# Fitting a helical minibinder to a RES domain-containing protein

A protein surface that mixes greasy side chains with hydroxyls, charges and backbone groups poses an awkward chemical problem. A binder gains by covering the nonpolar parts, but every polar group it buries loses its water and needs a new partner. Here that surface is formed by helices and loops of a RES domain-containing protein from Pseudomonadota, and the binder is a 64-residue, three-helix miniprotein.

Target sequence: MKLWRIATETRTYQADDLSGGGAAASPGRWNDDKQHVVYCAPTIAIAVLETAAHIDDAGLPLNRFLVEIQVPSDVWKRHEVAKLASLPPAWSAIPAGKASVSYGSIWLSSLRSPILLVPSVIVPEEHAALINPLHPESSKITAKVIRPFEYNRLFRR

Starting binder: MDELDREIRDEIYAGLSEAELRAQAEQRRRNFRDFRERFGDEKADEIAEVQEAEIEYLEEAARR

A model of the two together, with the target as the first chain:
Amino acid sequence: MKLWRIATETRTYQADDLSGGGAAASPGRWNDDKQHVVYCAPTIAIAVLETAAHIDDAGLPLNRFLVEIQVPSDVWKRHEVAKLASLPPAWSAIPAGKASVSYGSIWLSSLRSPILLVPSVIVPEEHAALINPLHPESSKITAKVIRPFEYNRLFRR
Amino acid sequence: MDELDREIRDEIYAGLSEAELRAQAEQRRRNFRDFRERFGDEKADEIAEVQEAEIEYLEEAARR
Repeated sequence: MKLWRIATETRTYQADDLSGGGAAASPGRWNDDKQHVVYCAPTIAIAVLETAAHIDDAGLPLNRFLVEIQVPSDVWKRHEVAKLASLPPAWSAIPAGKASVSYGSIWLSSLRSPILLVPSVIVPEEHAALINPLHPESSKITAKVIRPFEYNRLFRR
Repeated sequence: MDELDREIRDEIYAGLSEAELRAQAEQRRRNFRDFRERFGDEKADEIAEVQEAEIEYLEEAARR
């Protein structure tokens, strides 16, 4: 199974980093402060949309990369899906609130699965994906940079 | 355990048999032991309360 991420590269983190350290320092919708998680998507299009929602108005960054995440089939068969019916009612709040953060935080700390598919807030009929880098099975997951990714060609600003 | 956390677990584990619930509890114990071995006692202690609550939930659900 392949998952996809639009990543930046910094002095601290390579673009293909799978530690989840960036999300631990700046939590998203599904994790709490200091909780390591990797945000990615089952499709490149969803990865692009999820990343675009956080672009700073100070200018489009030039240091973005399309990252391919390879999930072995024995790891992928253990993935979990967060059904809409199972999610607390305010999971889609903007900004993110306790409902989605608690759901993701419990999933991360419980270690029950290495990968969780969650509804995309932008396209709820489709999924984003979360990797728990600290789950025992996640050590088999690998990533590589495919190419640079340029927002200028997609956003006309 | 607060009401939101209980509701989340009730949905996740709905429909599992007693044997399946006990197998899930054993899997959590194994995963937590492996986590402690890999990341050390300090890291494991940070999630220990959630781990204990998860296992207790599963074992209580298996008895119902």

All structures and effects on binding described here come from calculation, not experiment. Each trial is compared with the template, meaning the best design so far, and all mutations are in the binder. The first template is the starting design, which the modelling cannot place on the target with confidence.

## Trial 1: p.Ile12Asp/p.Phe39Met

This pair is predicted to be deleterious. It puts a short, charged side chain in place of a hydrophobic one in helix 1 and swaps an aromatic ring in helix 2 for a flexible thioether. Neither design has a reliable binding mode, so contacts cannot explain the result, and the template stays.

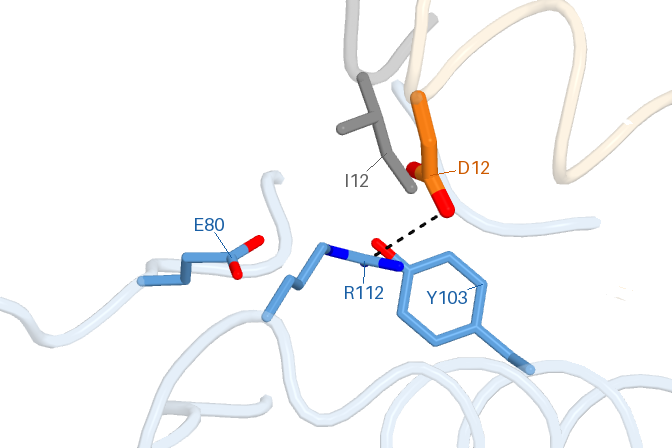
Close-up of p.Ile12Asp with target Glu80, Tyr103 and Arg112, showing the old side chain in gray, the new one in orange and target residues in blue. The close-ups each come from a single predicted structure, whose polar contacts are dashed; the discussion ignores those that don't recur across predictions.

## Trial 2: p.Glu54Ile

On its own, p.Glu54Ile is predicted to be deleterious. Helix 3 loses a carboxylate and gains a branched hydrocarbon. That can be costly at a position facing water, but the placement is too uncertain to say whether this applies. Glu54 is retained.

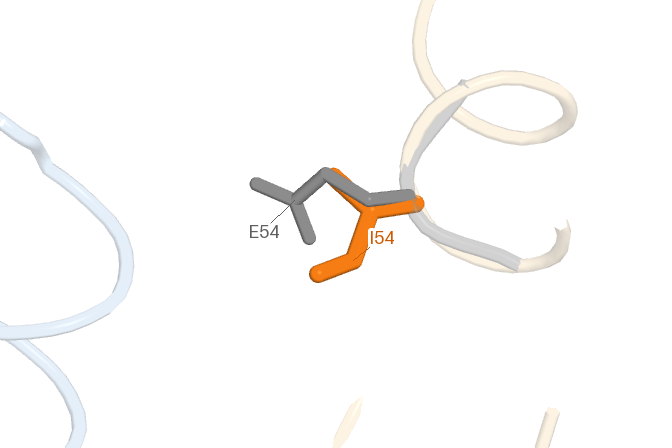
Close-up of p.Glu54Ile, with no target residue near enough to draw.

## Trial 3: p.Phe32Trp/p.Val50Met

The predicted effect here is neutral. Both residues, in helices 2 and 3 respectively, grow while staying largely nonpolar. The extra bulk does not settle the binder on the target, and neither mutation is kept.

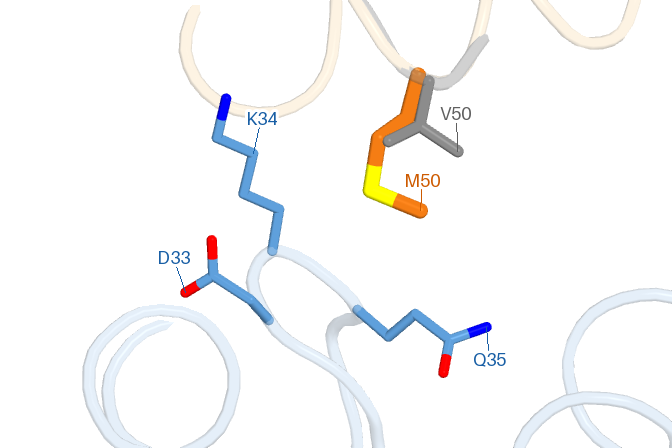
Close-up of p.Val50Met with target Asp33, Lys34 and Gln35.

## Trial 4: p.Gln27Asp/p.Asp34Asn

Together these mutations are predicted to be deleterious. They effectively move a negative charge along helix 2, from position 34 to 27. Aspartate and asparagine both favor helices less than glutamine does, which might matter, though there are no dependable contacts to consult. The template is unchanged.

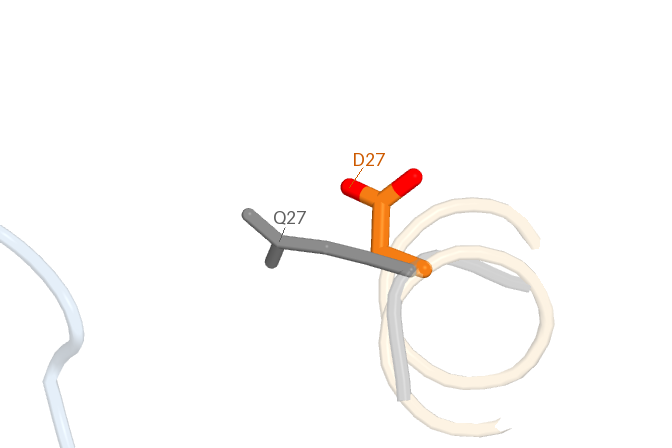
Close-up of p.Gln27Asp, with no target residue within drawing range.

## Trial 5: p.Phe39Val/p.Val50Ser

This combination is predicted to be deleterious. Helix 2 trades a ring for a small branched side chain, and helix 3 trades a hydrophobic residue for a hydroxyl. Both remove nonpolar surface, but with the binding mode unresolved, the cause remains open. Both are dropped.

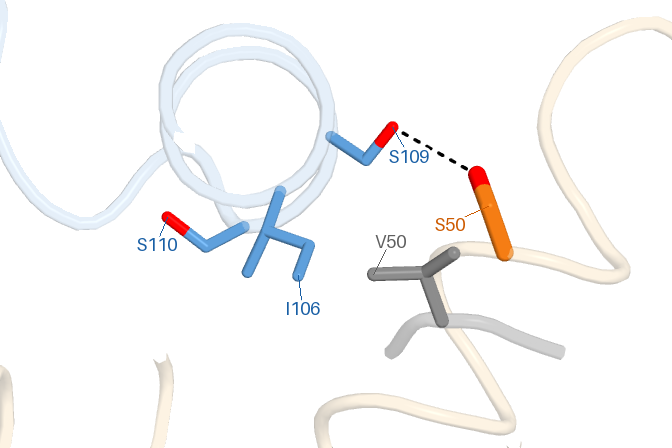
Close-up of p.Val50Ser with target Ile106, Ser109 and Ser110.

## Trial 6: p.Phe39Gly/p.Ile47Val

A deleterious effect is predicted for this pair. Glycine removes the side chain at 39 and tends to loosen a helix, while valine shortens position 47 in helix 3 by one carbon. No trustworthy interface appears, and the template stands. Each replacement of Phe39 has come with a second mutation, so none proves that the ring matters.

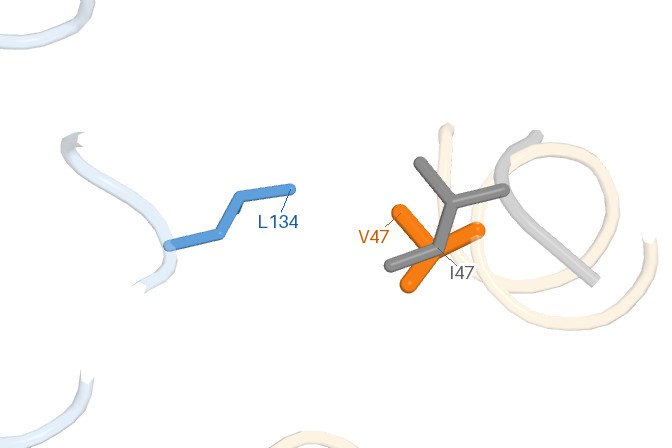
Close-up of p.Ile47Val with target Leu134.

## Trial 7: p.Asp5Asn/p.Phe35Trp

The two mutations are predicted to be deleterious. One neutralizes an acid near the start of helix 1, where negative charge often stabilizes a helix, and the other enlarges a ring in helix 2. The binder still has no clear position, so contacts offer no explanation. Asp5 and Phe35 remain.

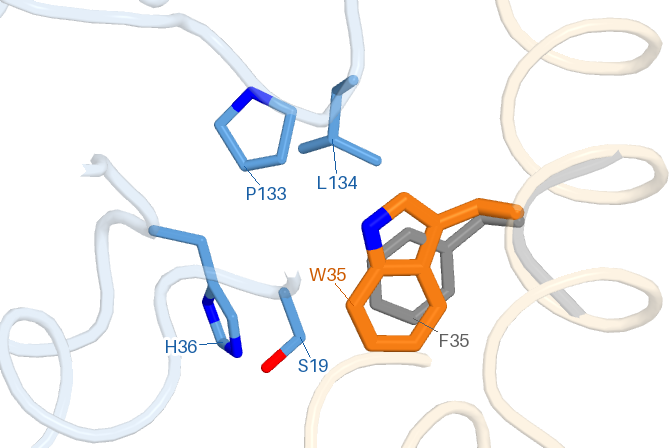
Close-up of p.Phe35Trp with target Ser19, His36, Pro133 and Leu134.

## Trial 8: p.Arg9Ile/p.Val50Ser

This variant is predicted to be deleterious. Helix 1 exchanges a long cation for a branched hydrophobe, and helix 3 again receives serine. Ser50 has now featured in two unfavorable pairs, which is suggestive without isolating it. Docking remains uncertain, and the variant is discarded.

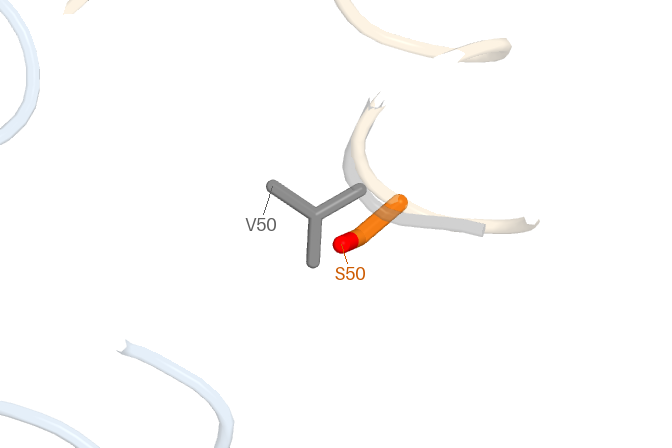
Close-up of p.Val50Ser, with no target residue close enough to appear.

## Trial 9: p.Arg28Lys/p.Glu54Ser

The prediction for this pair is neutral. Lysine preserves the positive charge in helix 2, while serine removes a negative one from helix 3. Set beside trial 2, this hints that Glu54's charge is dispensable, although the second mutation and the lack of a reliable interface limit the inference. The starting design remains the template.

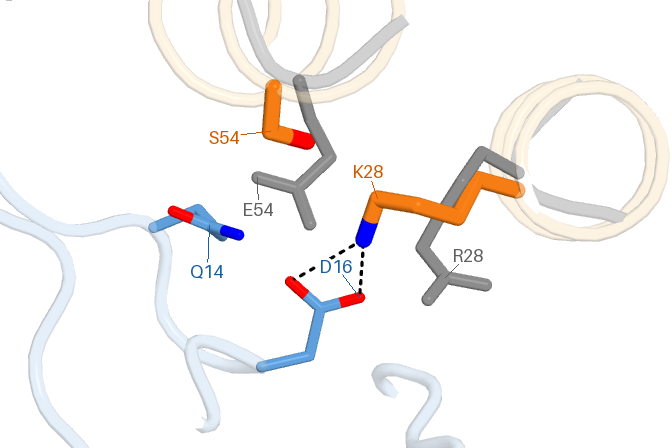
Close-up of p.Arg28Lys/p.Glu54Ser with target Gln14 and Asp16.

## Trial 10: p.Arg9Phe/p.Glu11Arg

This double mutation in helix 1 is predicted to be strongly beneficial. The binder, previously without a definite position, now docks convincingly. Its Phe9 rests against target Ile106, while its Arg11 lies on target Ser86 and hydrogen bonds to the backbone of Ala85.

The chemistry is plausible at both places. A phenyl ring can cover an isoleucine without burying a charge, and arginine has the reach and the donors to meet a backbone carbonyl. The credit cannot be divided, and the unfavorable pair containing Ile9 in trial 8 cautions against assuming that any hydrophobe would do. Both mutations enter the template.

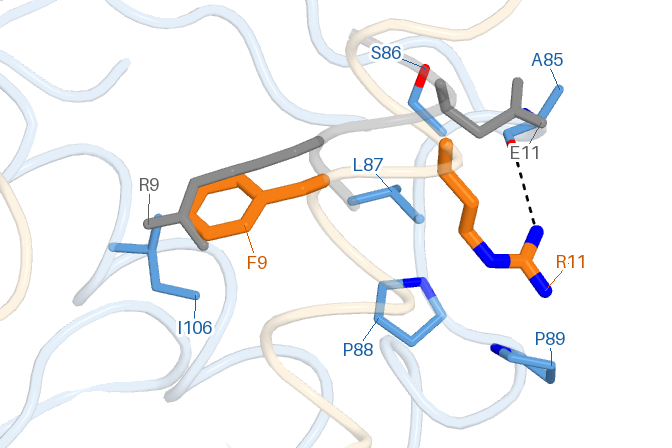
Close-up of p.Arg9Phe/p.Glu11Arg with target Ala85, Ser86, Leu87, Pro88, Pro89 and Ile106.

## Trial 11: p.Arg28Tyr/p.Gln51Ile

These mutations are predicted to be strongly deleterious. In the template, binder Arg28 in helix 2 lies against target Arg112. Binder Gln51 in helix 3 touches target Ser110 and hydrogen bonds to the backbone of Ser109 and Ser110. The variant no longer docks reliably.

A rigid ring might fit poorly where a flexible arginine lay, and isoleucine cannot reproduce glutamine's hydrogen bonds. This trial cannot distinguish those explanations, and the template is kept.

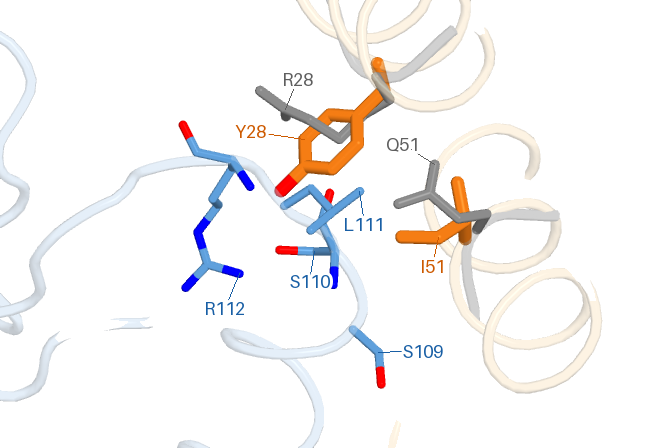
Close-up of p.Arg28Tyr/p.Gln51Ile with target Ser109, Ser110, Leu111 and Arg112.

## Trial 12: p.Arg11Tyr

Tyrosine at position 11 is predicted to be strongly deleterious. Arginine there had met target Ser86 and the Ala85 backbone, and with its replacement the whole binding mode becomes uncertain. Because this is a single mutation, the attribution is clear. The reason is an inference: a broad, stiff ring may be the wrong shape beside this proline-containing stretch of the target. Arg11 stays.

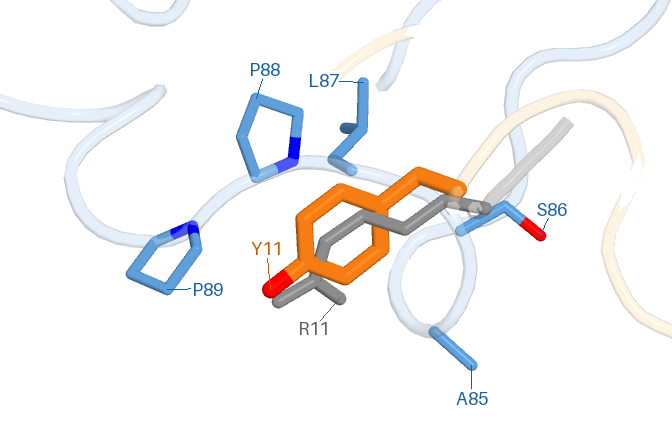
Close-up of p.Arg11Tyr with target Ala85, Ser86, Leu87, Pro88 and Pro89.

## Trial 13: p.Ile12Gln

The mutation p.Ile12Gln is predicted to be beneficial. Isoleucine at this helix 1 position simply leaned on target Tyr103. Glutamine hydrogen bonds to target Glu80, Tyr103 and Arg112, and also lies against Arg112. The gain comes even though binder Leu4 loses contact with target Pro88 and binder Gln51 stops packing against Ser110.

An amide both donates and accepts hydrogen bonds, which probably suits a spot bordered by an acid, a hydroxyl and a base. Aspartate, tried in trial 1, is shorter and cannot donate, though it came with another mutation in a different template. Gln12 is carried forward.

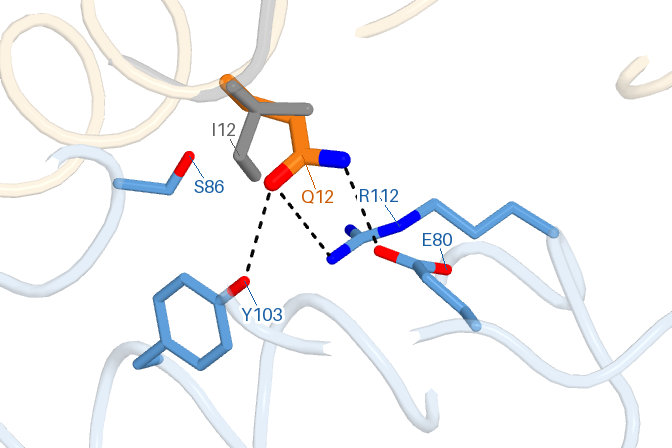
Close-up of p.Ile12Gln with target Glu80, Ser86, Tyr103 and Arg112.

## Trial 14: p.Phe32Leu/p.Gln51Ile

A strongly beneficial effect is predicted for this pair. In helix 2, Phe32 only grazed target Leu111, and Leu32 has no consistent target contact. In helix 3, Ile51 gives up glutamine's backbone hydrogen bonds to target Ser109 and Ser110 and sits against those residues instead.

Other contacts shift too. Binder Asn31 gains a hydrogen bond to the backbone of target Ser110 and contact with Leu111. Binder Arg38 moves its backbone hydrogen bond from target Pro136 to Leu134. Binder Gln12 loses its bond to Glu80 and its packing against Arg112.

The pair may let helix 2 seat more closely, with Asn31 taking over as a partner for the target backbone, but neither mutation is isolated. Ile51 is evidently acceptable here, which casts suspicion on Tyr28 in trial 11, although the templates differ. This variant becomes the template.

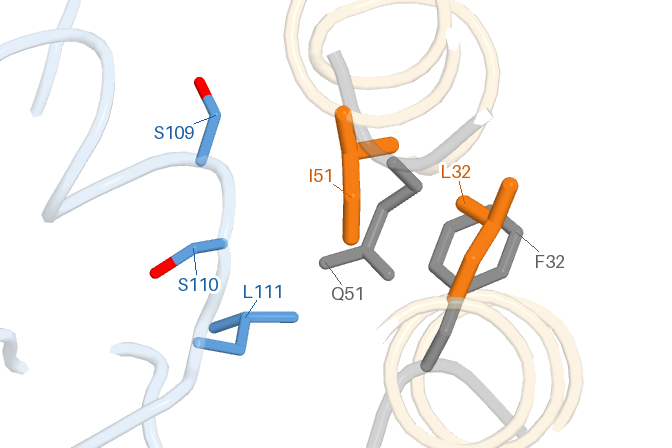
Close-up of p.Phe32Leu/p.Gln51Ile with target Ser109, Ser110 and Leu111.

## Trial 15: p.Leu4Glu/p.Ile8Val

This helix 1 pair is predicted to be strongly deleterious. In the template, Leu4 covers target Lys98, Ala99 and Ser102, and Ile8 nestles among target Pro88, Ser102, Tyr103 and Ile106. The variant loses its well-defined placement.

Glutamate beside a lysine may look attractive, but it puts a charge where leucine supplied nonpolar cover. Valine may also leave a gap in the space that isoleucine filled. Either or both could be responsible, and both are rejected.

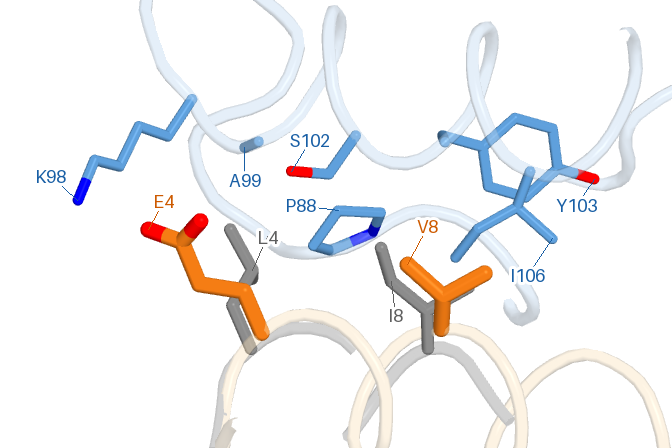
Close-up of p.Leu4Glu/p.Ile8Val with target Pro88, Lys98, Ala99, Ser102, Tyr103 and Ile106.

## Trial 16: p.Arg11Val

Valine at position 11 is predicted to be neutral. In this template, Arg11 touches target Ser86 and Pro89 and no longer bonds to Ala85. Valine keeps the Ser86 contact and loses Pro89, while binder Gln12 loses its hydrogen bond to target Tyr103.

Neither the positive charge at 11 nor that hydrogen bond appears essential at this stage. Tolerance of valine fits the idea that tyrosine's shape was the difficulty in trial 12, allowing for the changed template. Arg11 is retained.

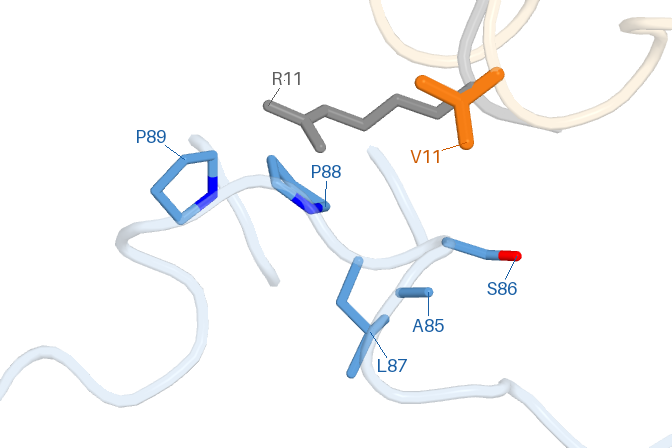
Close-up of p.Arg11Val with target Ala85, Ser86, Leu87, Pro88 and Pro89.

## The resulting design

The best design overall comes from trial 14 and carries p.Arg9Phe/p.Glu11Arg/p.Ile12Gln/p.Phe32Leu/p.Gln51Ile. It is predicted to be a large improvement on the start and has a confidently modelled interface.

Final binder: MDELDREIFDRQYAGLSEAELRAQAEQRRRNLRDFRERFGDEKADEIAEVIEAEIEYLEEAARR

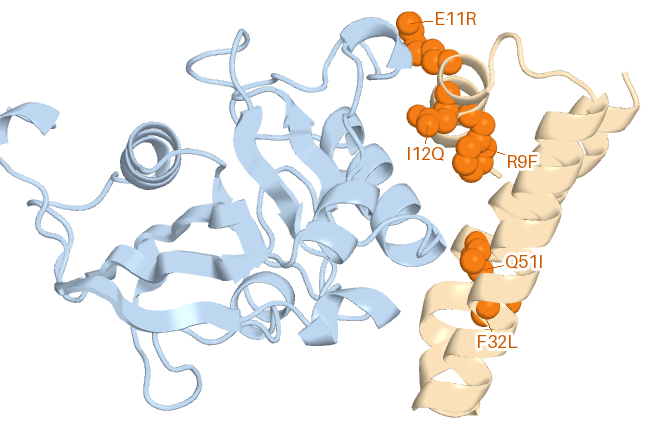
The whole final complex, with the target in pale blue, the binder in pale orange and side chains that differ from the start as orange spheres.

## What this target wants from a binder

The predictions favor nonpolar cover along the target helix that includes Ser102, Tyr103, Ile106, Ser109 and Ser110. Binder Leu4, Ile8 and Phe9 supply it from helix 1, with Asp5 also touching Ile106. Ile47, Val50 and Ile51 supply it from helix 3, while Phe35 in helix 2 covers target Leu111 and Leu134.

Around that patch, the models favor polar side chains that reach specific partners. Glutamine at binder position 12 bonds to target Tyr103, Asn31 to the backbone of Ser110 and Leu111, and Arg38 to the backbone of Leu134 while resting on Pro136. Position 11 accepts arginine or valine, and position 32, with leucine, needs no steady target contact. Binder Arg28 lies against target Ser110 and Arg112 despite the like charge of the latter, so an apparent mismatch is not sufficient reason to replace it.

The predictions argue against tyrosine at 11 and against combining a charge at 4 with a smaller residue at 8. Tyrosine at 28 is also suspect, though it is never tested alone.